# Antibody Fv variants against Ectocarpus ubiquinol cytochrome c reductase subunit 6

Target, ubiquinol cytochrome c reductase subunit 6 from Ectocarpus: MDDDEPVDPLTGIRATCGETTACSATMSEYKACVERVTSKGFGTCEPWFFDYISCVDKCAAPKIMKATK

Starting Fv, numbered sequentially along each chain: VH: EVQLQQSGPELVKPGASVKMSCKASGYTFTDNTMHWNKQSHGKSLEWIGYIFPLFGNTGYNHKFKGKATLTVDKSSSTAYMDVRTLTSEDSAVYYCGRSSKDGGMYWGQGTTLTVSS VL: DVLMTQTPLSLPVSLGDQASISCRSSQTLLYSNGNTYLEWYLQKPGQSPKLLIYKVSNRASGVPDRFSGSGSGTDFTLKISRVEAEDLGVYYCFQRLHIPYTFGGGTKLEIK

A model of the two together, with the target as the first chain:
Amino acid sequence: MDDDEPVDPLTGIRATCGETTACSATMSEYKACVERVTSKGFGTCEPWFFDYISCVDKCAAPKIMKATK
Amino acid sequence: EVQLQQSGPELVKPGASVKMSCKASGYTFTDNTMHWNKQSHGKSLEWIGYIFPLFGNTGYNHKFKGKATLTVDKSSSTAYMDVRTLTSEDSAVYYCGRSSKDGGMYWGQGTTLTVSS
Amino acid sequence: DVLMTQTPLSLPVSLGDQASISCRSSQTLLYSNGNTYLEWYLQKPGQSPKLLIYKVSNRASGVPDRFSGSGSGTDFTLKISRVEAEDLGVYYCFQRLHIPYTFGGGTKLEIK
Repeated sequence: MDDDEPVDPLTGIRATCGETTACSATMSEYKACVERVTSKGFGTCEPWFFDYISCVDKCAAPKIMKATK
Repeated sequence: EVQLQQSGPELVKPGASVKMSCKASGYTFTDNTMHWNKQSHGKSLEWIGYIFPLFGNTGYNHKFKGKATLTVDKSSSTAYMDVRTLTSEDSAVYYCGRSSKDGGMYWGQGTTLTVSS
Repeated sequence: DVLMTQTPLSLPVSLGDQASISCRSSQTLLYSNGNTYLEWYLQKPGQSPKLLIYKVSNRASGVPDRFSGSGSGTDFTLKISRVEAEDLGVYYCFQRLHIPYTFGGGTKLEIK
């Protein structure tokens, strides 16, 4: 019996945010980058990944504030 | 605070493999990338590759393809690098480095690898 | 591979001097999103490199404002307005737009 505090809601909230239309679009761009780099053998996908992370951060921030009050 | 704690020094014989670790704390492991860099004695730094812990996707410097393999364990927030078929040219200090959406790498303390017969 | 050429290789200074280090890349580091992916690191003796500057001119957290970065495209500069003893070590520029990511050869800042 160790559940007095809420389990970290961040993981669930961020997963839900990742599936929104906006963040799914940024994830699609990241995946397209991965395919291009695999086929061409050069290029970086970090900027696309961090666009996705930024989208998730934007979506998640208000939801985390509500969940932790 | 961001901390990257790397495994201890390794002394190994030519032909062997080594797997070194980088345990991350103080940030969300899966929201960031992990990089590995090599610094041979008296030489500049070389970037080995990166891994996206969220998905396990990697990118490698062509000079290290087939030589180094990057993996992560998300449950322990730990990154690993396996270096195979060791020669004396692999003797170096190896650093892990975490990058975030803001840019830049925050570096671990380094793991010294010595390959000698 | 993108070649990163630093000058000078060694930079002797007196404490309190201004120091300036040049880094040139063999390809543009400007990406289509408007960002330029050039970083500066300081490695003090016996230590890991530490981030000073990212995206050309942004100081990392905790980096004193005597450090400034500038430049665009392929030509970049790190300036230290008043060198202190804690600033001594080897400075590296680093590009992270083109795989493989590459470091400059280093510039050793030392007391003359």

All structures and statements about binding here come from computed predictions of the interface, not from measurement.

## 1. Heavy Phe55Met/Asn57Lys

In CDR-H2, heavy Phe55 packed against target Met27 and Tyr30, while heavy Asn57 hydrogen-bonded to that tyrosine and touched target Val34. The predicted effect of replacing both was strongly negative, and the starting design remained the baseline. No reliable pose emerged, so neither mutation could be singled out.

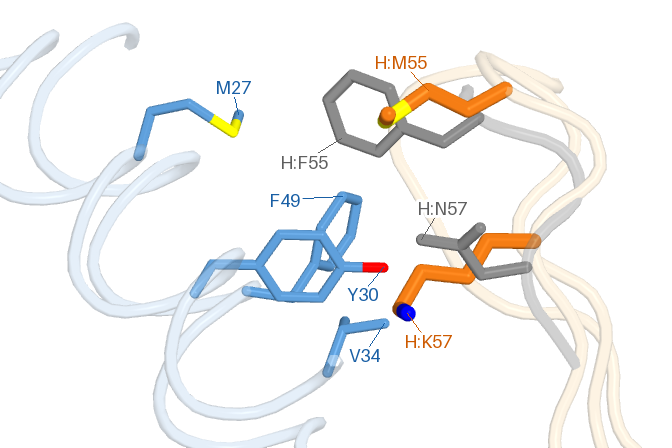
Heavy Phe55Met/Asn57Lys laid onto the earlier pose near target Met27, Tyr30, Val34 and Phe49, with old side chains gray, new ones orange and target residues blue. Throughout, dashed lines are the polar contacts of just the one model drawn; the text goes by what most predictions agree on, which may be fewer bonds.

## 2. Light Tyr31His

Light Tyr31, in CDR-L1, lay against target Pro47 and hydrogen-bonded to Trp48. Histidine made the Fv more likely to bind, by the model, and joined the baseline. It packed on both residues without the hydrogen bond, and light Tyr37 also reached the proline. The smaller ring may have let the loop fit more closely.

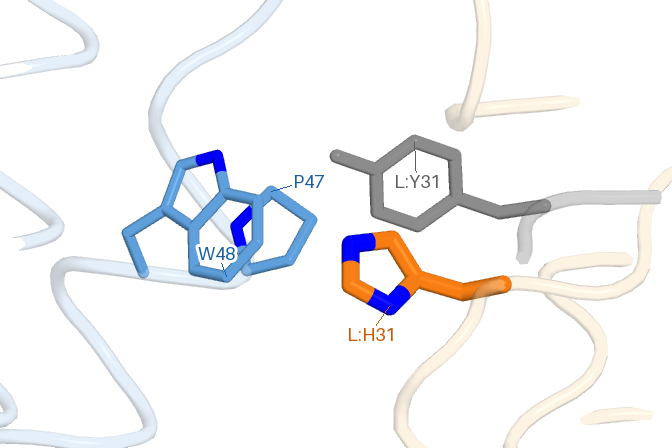
Light Tyr31His beside target Pro47 and Trp48.

## 3. Heavy Phe55Trp

This mutation enlarged the ring resting on target Met27, Tyr30 and, in the current baseline, Phe49. Its predicted effect was negative, so it was dropped. Tryptophan kept all three partners, and heavy Thr33 gained contact with target Phe49. The contacts did not explain the decline, though the indole may have been too bulky.

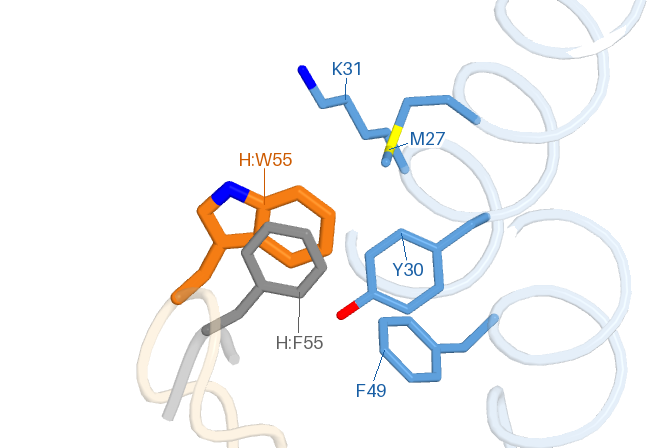
Heavy Phe55Trp with target Met27, Tyr30, Lys31 and Phe49.

## 4. Light Tyr101His

Light Tyr101 of CDR-L3 both packed against and hydrogen-bonded to target Thr44 and Glu46. By the model, the histidine variant was less likely to bind, and tyrosine stayed. Histidine kept only the packing on target Thr44, probably being too short to replace the hydroxyl. New contacts from heavy Thr33 and Tyr50 apparently did not compensate.

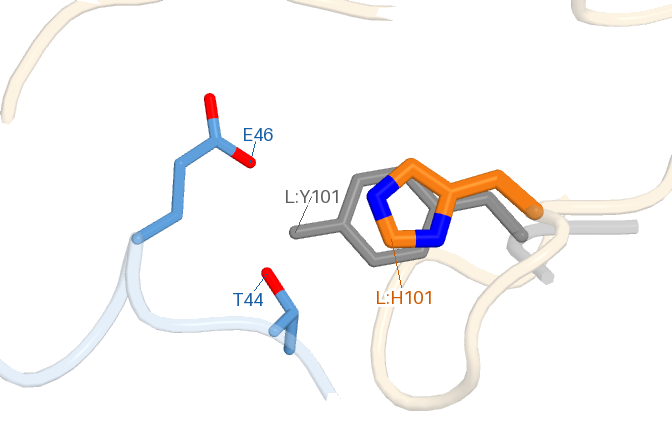
Light Tyr101His near target Thr44 and Glu46.

## 5. Heavy Thr33Val/Phe55Ser

Heavy Thr33, in CDR-H1, hydrogen-bonded to target Glu46 and packed against it and Phe50; heavy Phe55 covered target Met27, Tyr30 and Phe49. Together the mutations had a positive predicted effect and were carried forward.

Heavy Val33 packed on target Glu46, Phe49 and Phe50, a plausible fit for a methyl replacing a hydroxyl beside two aromatic rings. Target Glu46 gained a hydrogen bond from heavy Ser99, perhaps making up for the one lost. Heavy Ser55 traded its packing for a hydrogen bond to target Tyr30. Neither mutation was tested alone.

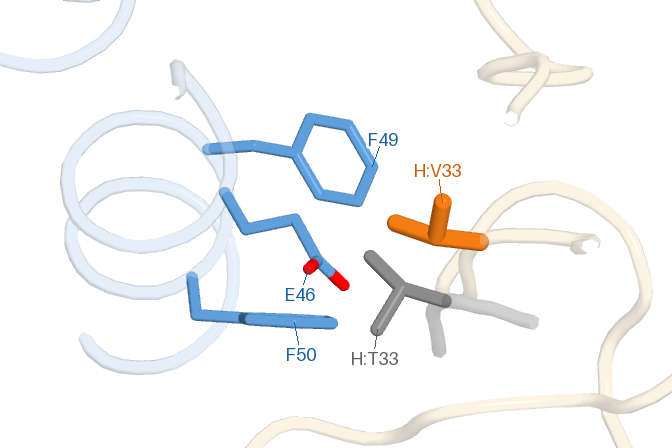
Heavy Thr33Val against target Glu46, Phe49 and Phe50.

## 6. Heavy Thr30Lys and light Leu97Arg

Heavy Thr30 only grazed target Phe49, as light Leu97 did target Thr44. Adding positive charge at both was neutral in the prediction, and the baseline stood. The new side chains remained just as peripheral, which probably explained the indifference.

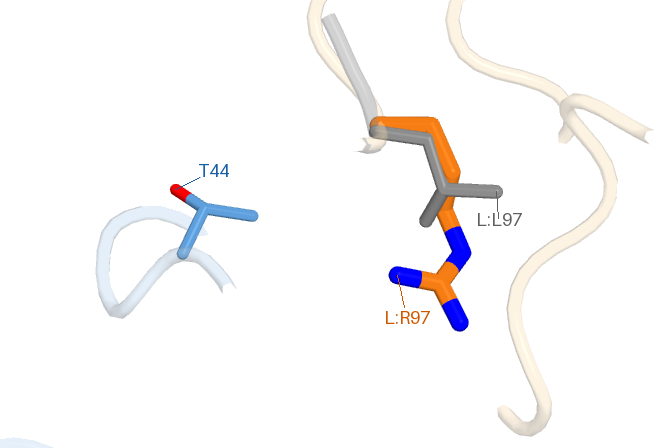
Light Leu97Arg near target Thr44.

## 7. Heavy Phe52Leu

The CDR-H2 ring of heavy Phe52 sat among target Tyr30, Cys45, Glu46 and Phe49. With leucine, the Fv was much less likely to bind, by the model, and the mutation was discarded. Leucine reached the two aromatics but neither Cys45 nor Glu46, and light Tyr101 stopped packing on target Thr44. Filling this site seemed to take a full, flat ring.

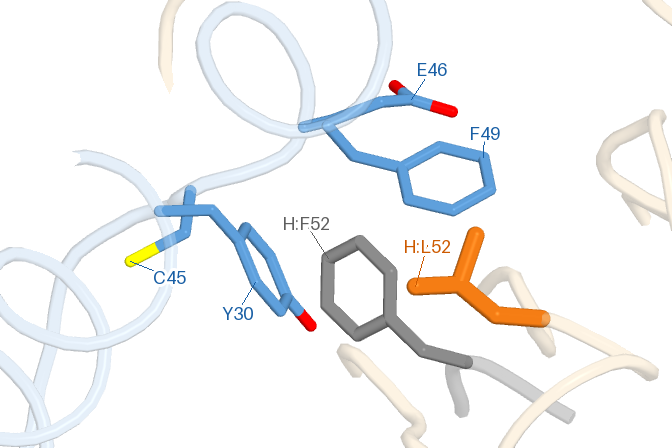
Heavy Phe52Leu among target Tyr30, Cys45, Glu46 and Phe49.

## 8. Light Leu97Thr/Ile99Asn

In CDR-L3, light Leu97 brushed target Thr44, and light Ile99 packed on target Gly43 and Thr44. These polar replacements left the predicted likelihood of binding about the same and were not kept. Light Thr97 stayed marginal, light Asn99 touched only target Gly43, and light Tyr101 lost its hydrogen bond to target Thr44. Those contacts with the threonine appeared dispensable here.

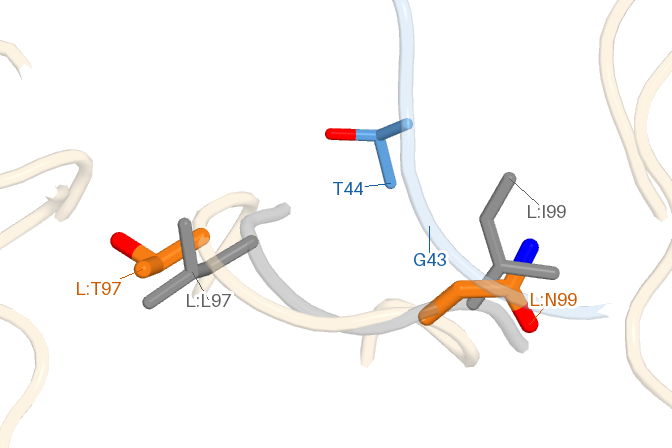
Light Leu97Thr/Ile99Asn beside target Gly43 and Thr44.

## 9. Heavy Thr28Val/Thr30Asp

Heavy Thr28 had no lasting contact with the target, and heavy Thr30 skimmed target Phe49. The predicted effect was negligible, so both threonines stayed. Valine found no partner and aspartate remained at the fringe, suggesting that this end of CDR-H1 contributed little.

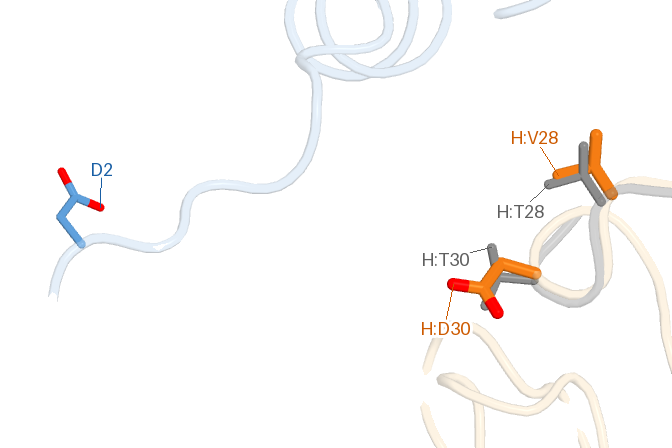
Heavy Thr28Val/Thr30Asp with target Asp2.

## 10. Heavy Tyr50Lys and light Ile99Gly

Heavy Tyr50, in CDR-H2, hydrogen-bonded to the backbone of target Cys45 and packed on Glu46; light Ile99 rested on target Gly43 and Thr44. The model rated this variant far less likely to bind, leaving the baseline intact.

Lysine still touched target Glu46 but formed neither a salt bridge nor the backbone bond. Glycine lost steady contact, and heavy Ser99 no longer bonded to the glutamate. Either mutation could have loosened the hold on this stretch of the target.

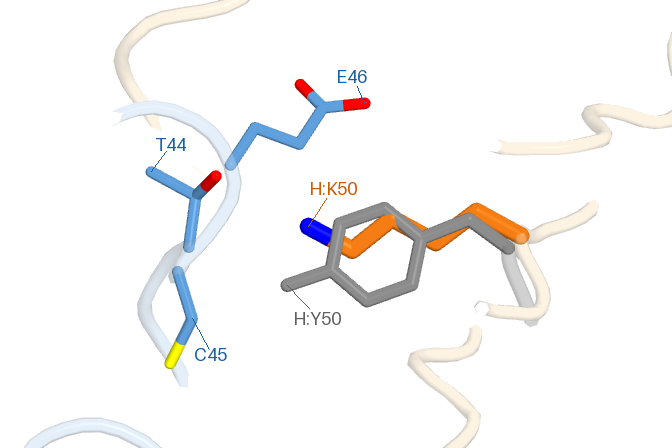
Heavy Tyr50Lys near target Thr44, Cys45 and Glu46.

## 11. Light Leu97Arg/Ile99Thr

This pair again replaced light Leu97, at the fringe of target Thr44, and light Ile99, which lay on target Gly43 and Thr44. The predicted effect was positive, and the variant became the baseline.

Light Thr99, beta-branched like isoleucine, preserved both packing contacts and added a hydrogen bond to the target Gly43 backbone. Light Arg97 made little contact and had been part of a neutral pair in variant 6. Threonine was therefore the likelier contributor, although it was not tested alone.

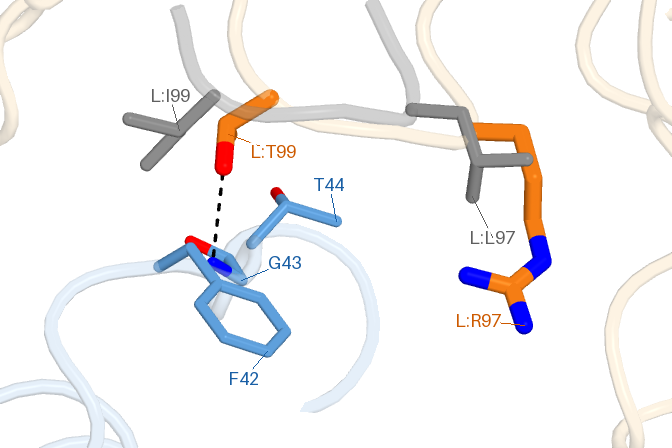
Light Leu97Arg/Ile99Thr beside target Phe42, Gly43 and Thr44.

## 12. Light Arg96Tyr

Light Arg96, in CDR-L3, formed a salt bridge with target Glu46. Tyrosine had a large negative predicted effect and was rejected. It made only glancing contact with target Thr44 and Glu46, the pose shifted, and heavy Tyr50 lost its bond to the target Cys45 backbone. The charge pair had probably helped position the Fv.

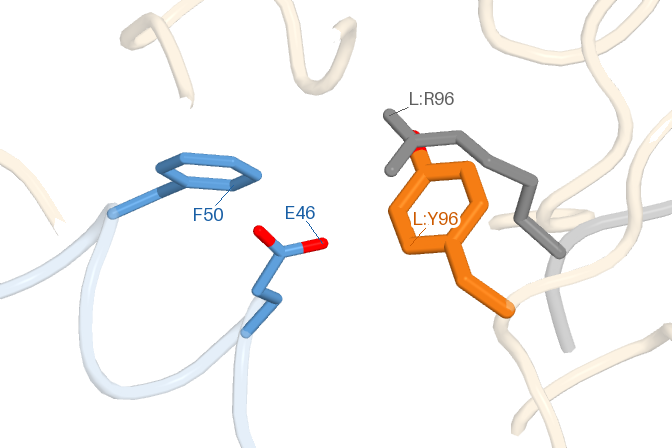
Light Arg96Tyr near target Glu46 and Phe50.

## 13. Light Arg96His

Histidine was next to replace the arginine paired with target Glu46. Binding became far less likely, by the model, and arginine was retained. The Fv took a different pose, with light His96 packing on target Phe42 and making a backbone hydrogen bond with Lys40. Shorter and mostly uncharged, histidine apparently could not hold the glutamate.

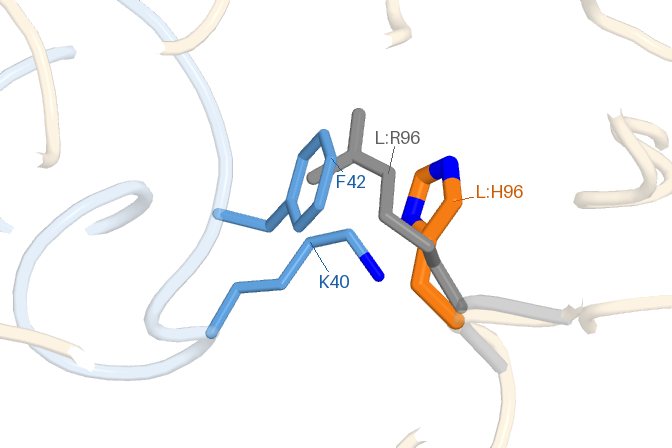
Light Arg96His with target Lys40 and Phe42, the old binder laid onto the new pose.

## 14. Heavy Asn57Val

By this stage heavy Asn57 only packed against target Val34. Valine made no appreciable difference to the prediction and was not adopted. It kept the same contact, suggesting that a compact side chain could serve here whether polar or not.

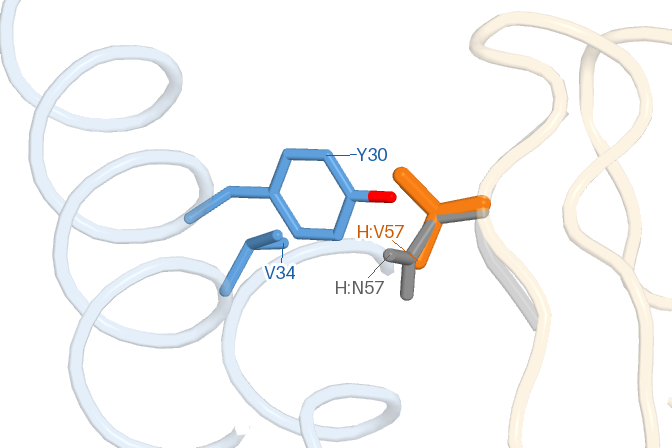
Heavy Asn57Val near target Tyr30 and Val34.

## 15. Light Arg96Ile/Arg97Thr

Light Arg96 supplied the salt bridge to target Glu46, whereas light Arg97 scarcely met target Thr44. Removing both charges had a sharply negative predicted effect, and the baseline held.

In a shifted pose, light Ile96 packed on target Phe42 and light Thr97 had no steady partner. Heavy Tyr50 lost its contacts with target Cys45 and Glu46, and heavy Phe52 left Cys45. Given variants 8, 12 and 13, the missing salt bridge was the likely cause.

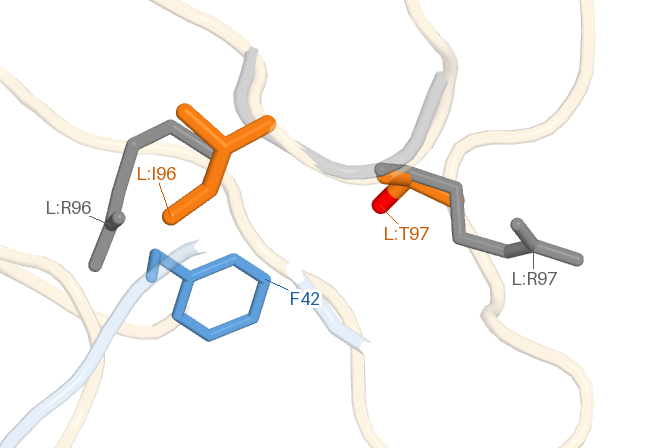
Light Arg96Ile/Arg97Thr with target Phe42, the old binder laid onto the new pose.

## 16. Heavy Asp31Gly and light Tyr101Met

Heavy Asp31, in CDR-H1, formed a salt bridge with target Arg14 and touched Ile53, though it lay near the like-charged Asp57. Light Tyr101 packed on and hydrogen-bonded to target Thr44 and Glu46. The variant was much less likely to bind, by the model, and was set aside. It gave no dependable pose. Neither replacement could make the original polar interactions, but their shares of the loss were unresolved.

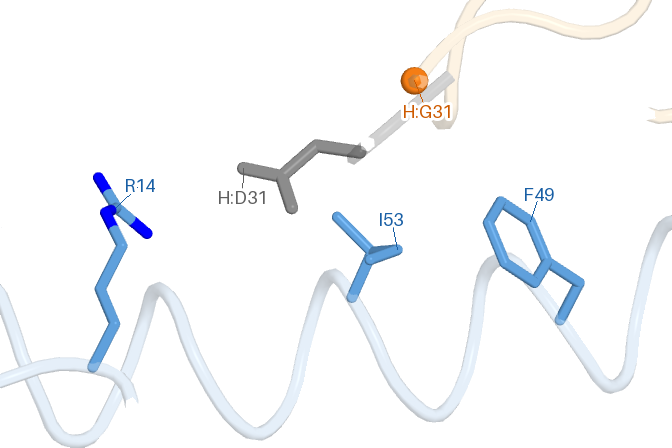
Heavy Asp31Gly near target Arg14, Phe49 and Ile53.

## 17. Heavy Phe52Tyr

This mutation added a hydroxyl to the ring surrounded by target Tyr30, Cys45, Glu46 and Phe49. The predicted effect was strongly negative, so phenylalanine stayed.

Tyrosine kept most of the packing and hydrogen-bonded to the target backbone at Cys45 and Glu46. However, heavy Tyr50 lost its contacts with both, and light Tyr101 lost its bond to target Glu46. The hydroxyl seemed to displace an existing network worth more than the bonds it added.

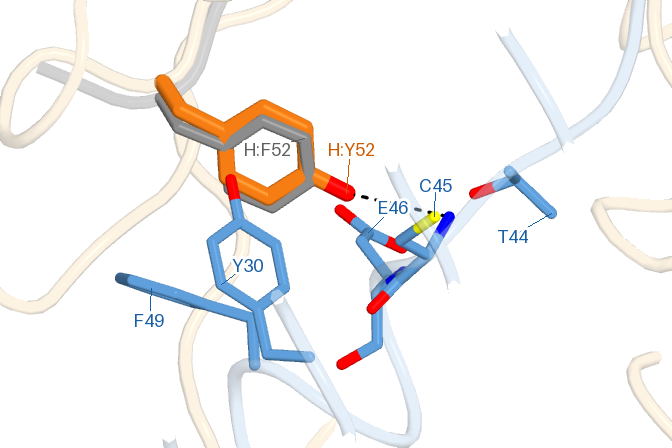
Heavy Phe52Tyr among target Tyr30, Thr44, Cys45, Glu46 and Phe49.

## The final design and what the predictions favor

The best design was variant 11, carrying heavy Thr33Val/Phe55Ser and light Tyr31His/Leu97Arg/Ile99Thr. By the model, it was far more likely to bind than the starting Fv, and its interface was confidently predicted.

Final sequence: VH: EVQLQQSGPELVKPGASVKMSCKASGYTFTDNVMHWNKQSHGKSLEWIGYIFPLSGNTGYNHKFKGKATLTVDKSSSTAYMDVRTLTSEDSAVYYCGRSSKDGGMYWGQGTTLTVSS VL: DVLMTQTPLSLPVSLGDQASISCRSSQTLLHSNGNTYLEWYLQKPGQSPKLLIYKVSNRASGVPDRFSGSGSGTDFTLKISRVEAEDLGVYYCFQRRHTPYTFGGGTKLEIK

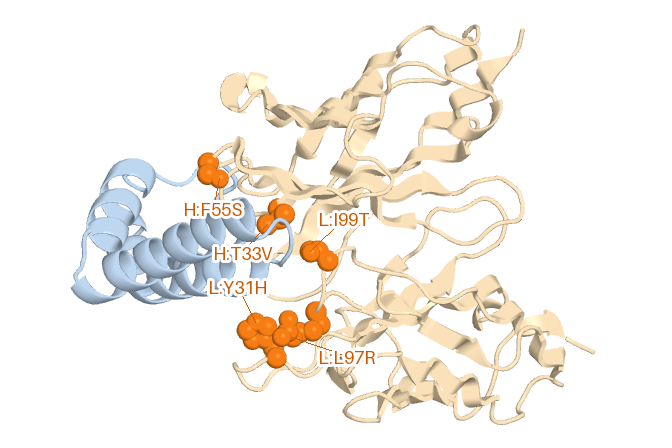
The final complex, with the target pale blue, the binder pale orange and side chains that differ from the start as orange spheres.

The predictions favored a binder built around target Glu46, with a salt bridge from light Arg96 and hydrogen bonds from heavy His35, heavy Ser99 and light Tyr101. Beside these, they favored tyrosine at heavy 50 to reach the target Cys45 backbone and phenylalanine at heavy 52 between target Tyr30 and Phe49. Heavy Asp31 and Lys101 paired with target Arg14 and Asp57, though neither was tested alone.

Around that core, the model preferred modest side chains: histidine at light 31 by target Trp48 and, as parts of pairs, valine at heavy 33 against target Phe49 and Phe50, serine at heavy 55 by target Tyr30, and threonine at light 99 by target Gly43. Heavy 28, heavy 30 and light 97 appeared tolerant, and heavy 57 accepted valine. The predictions argued against removing the arginine at light 96, shortening light Tyr101, enlarging heavy 55, or giving heavy 52 either a smaller side chain or a hydroxyl.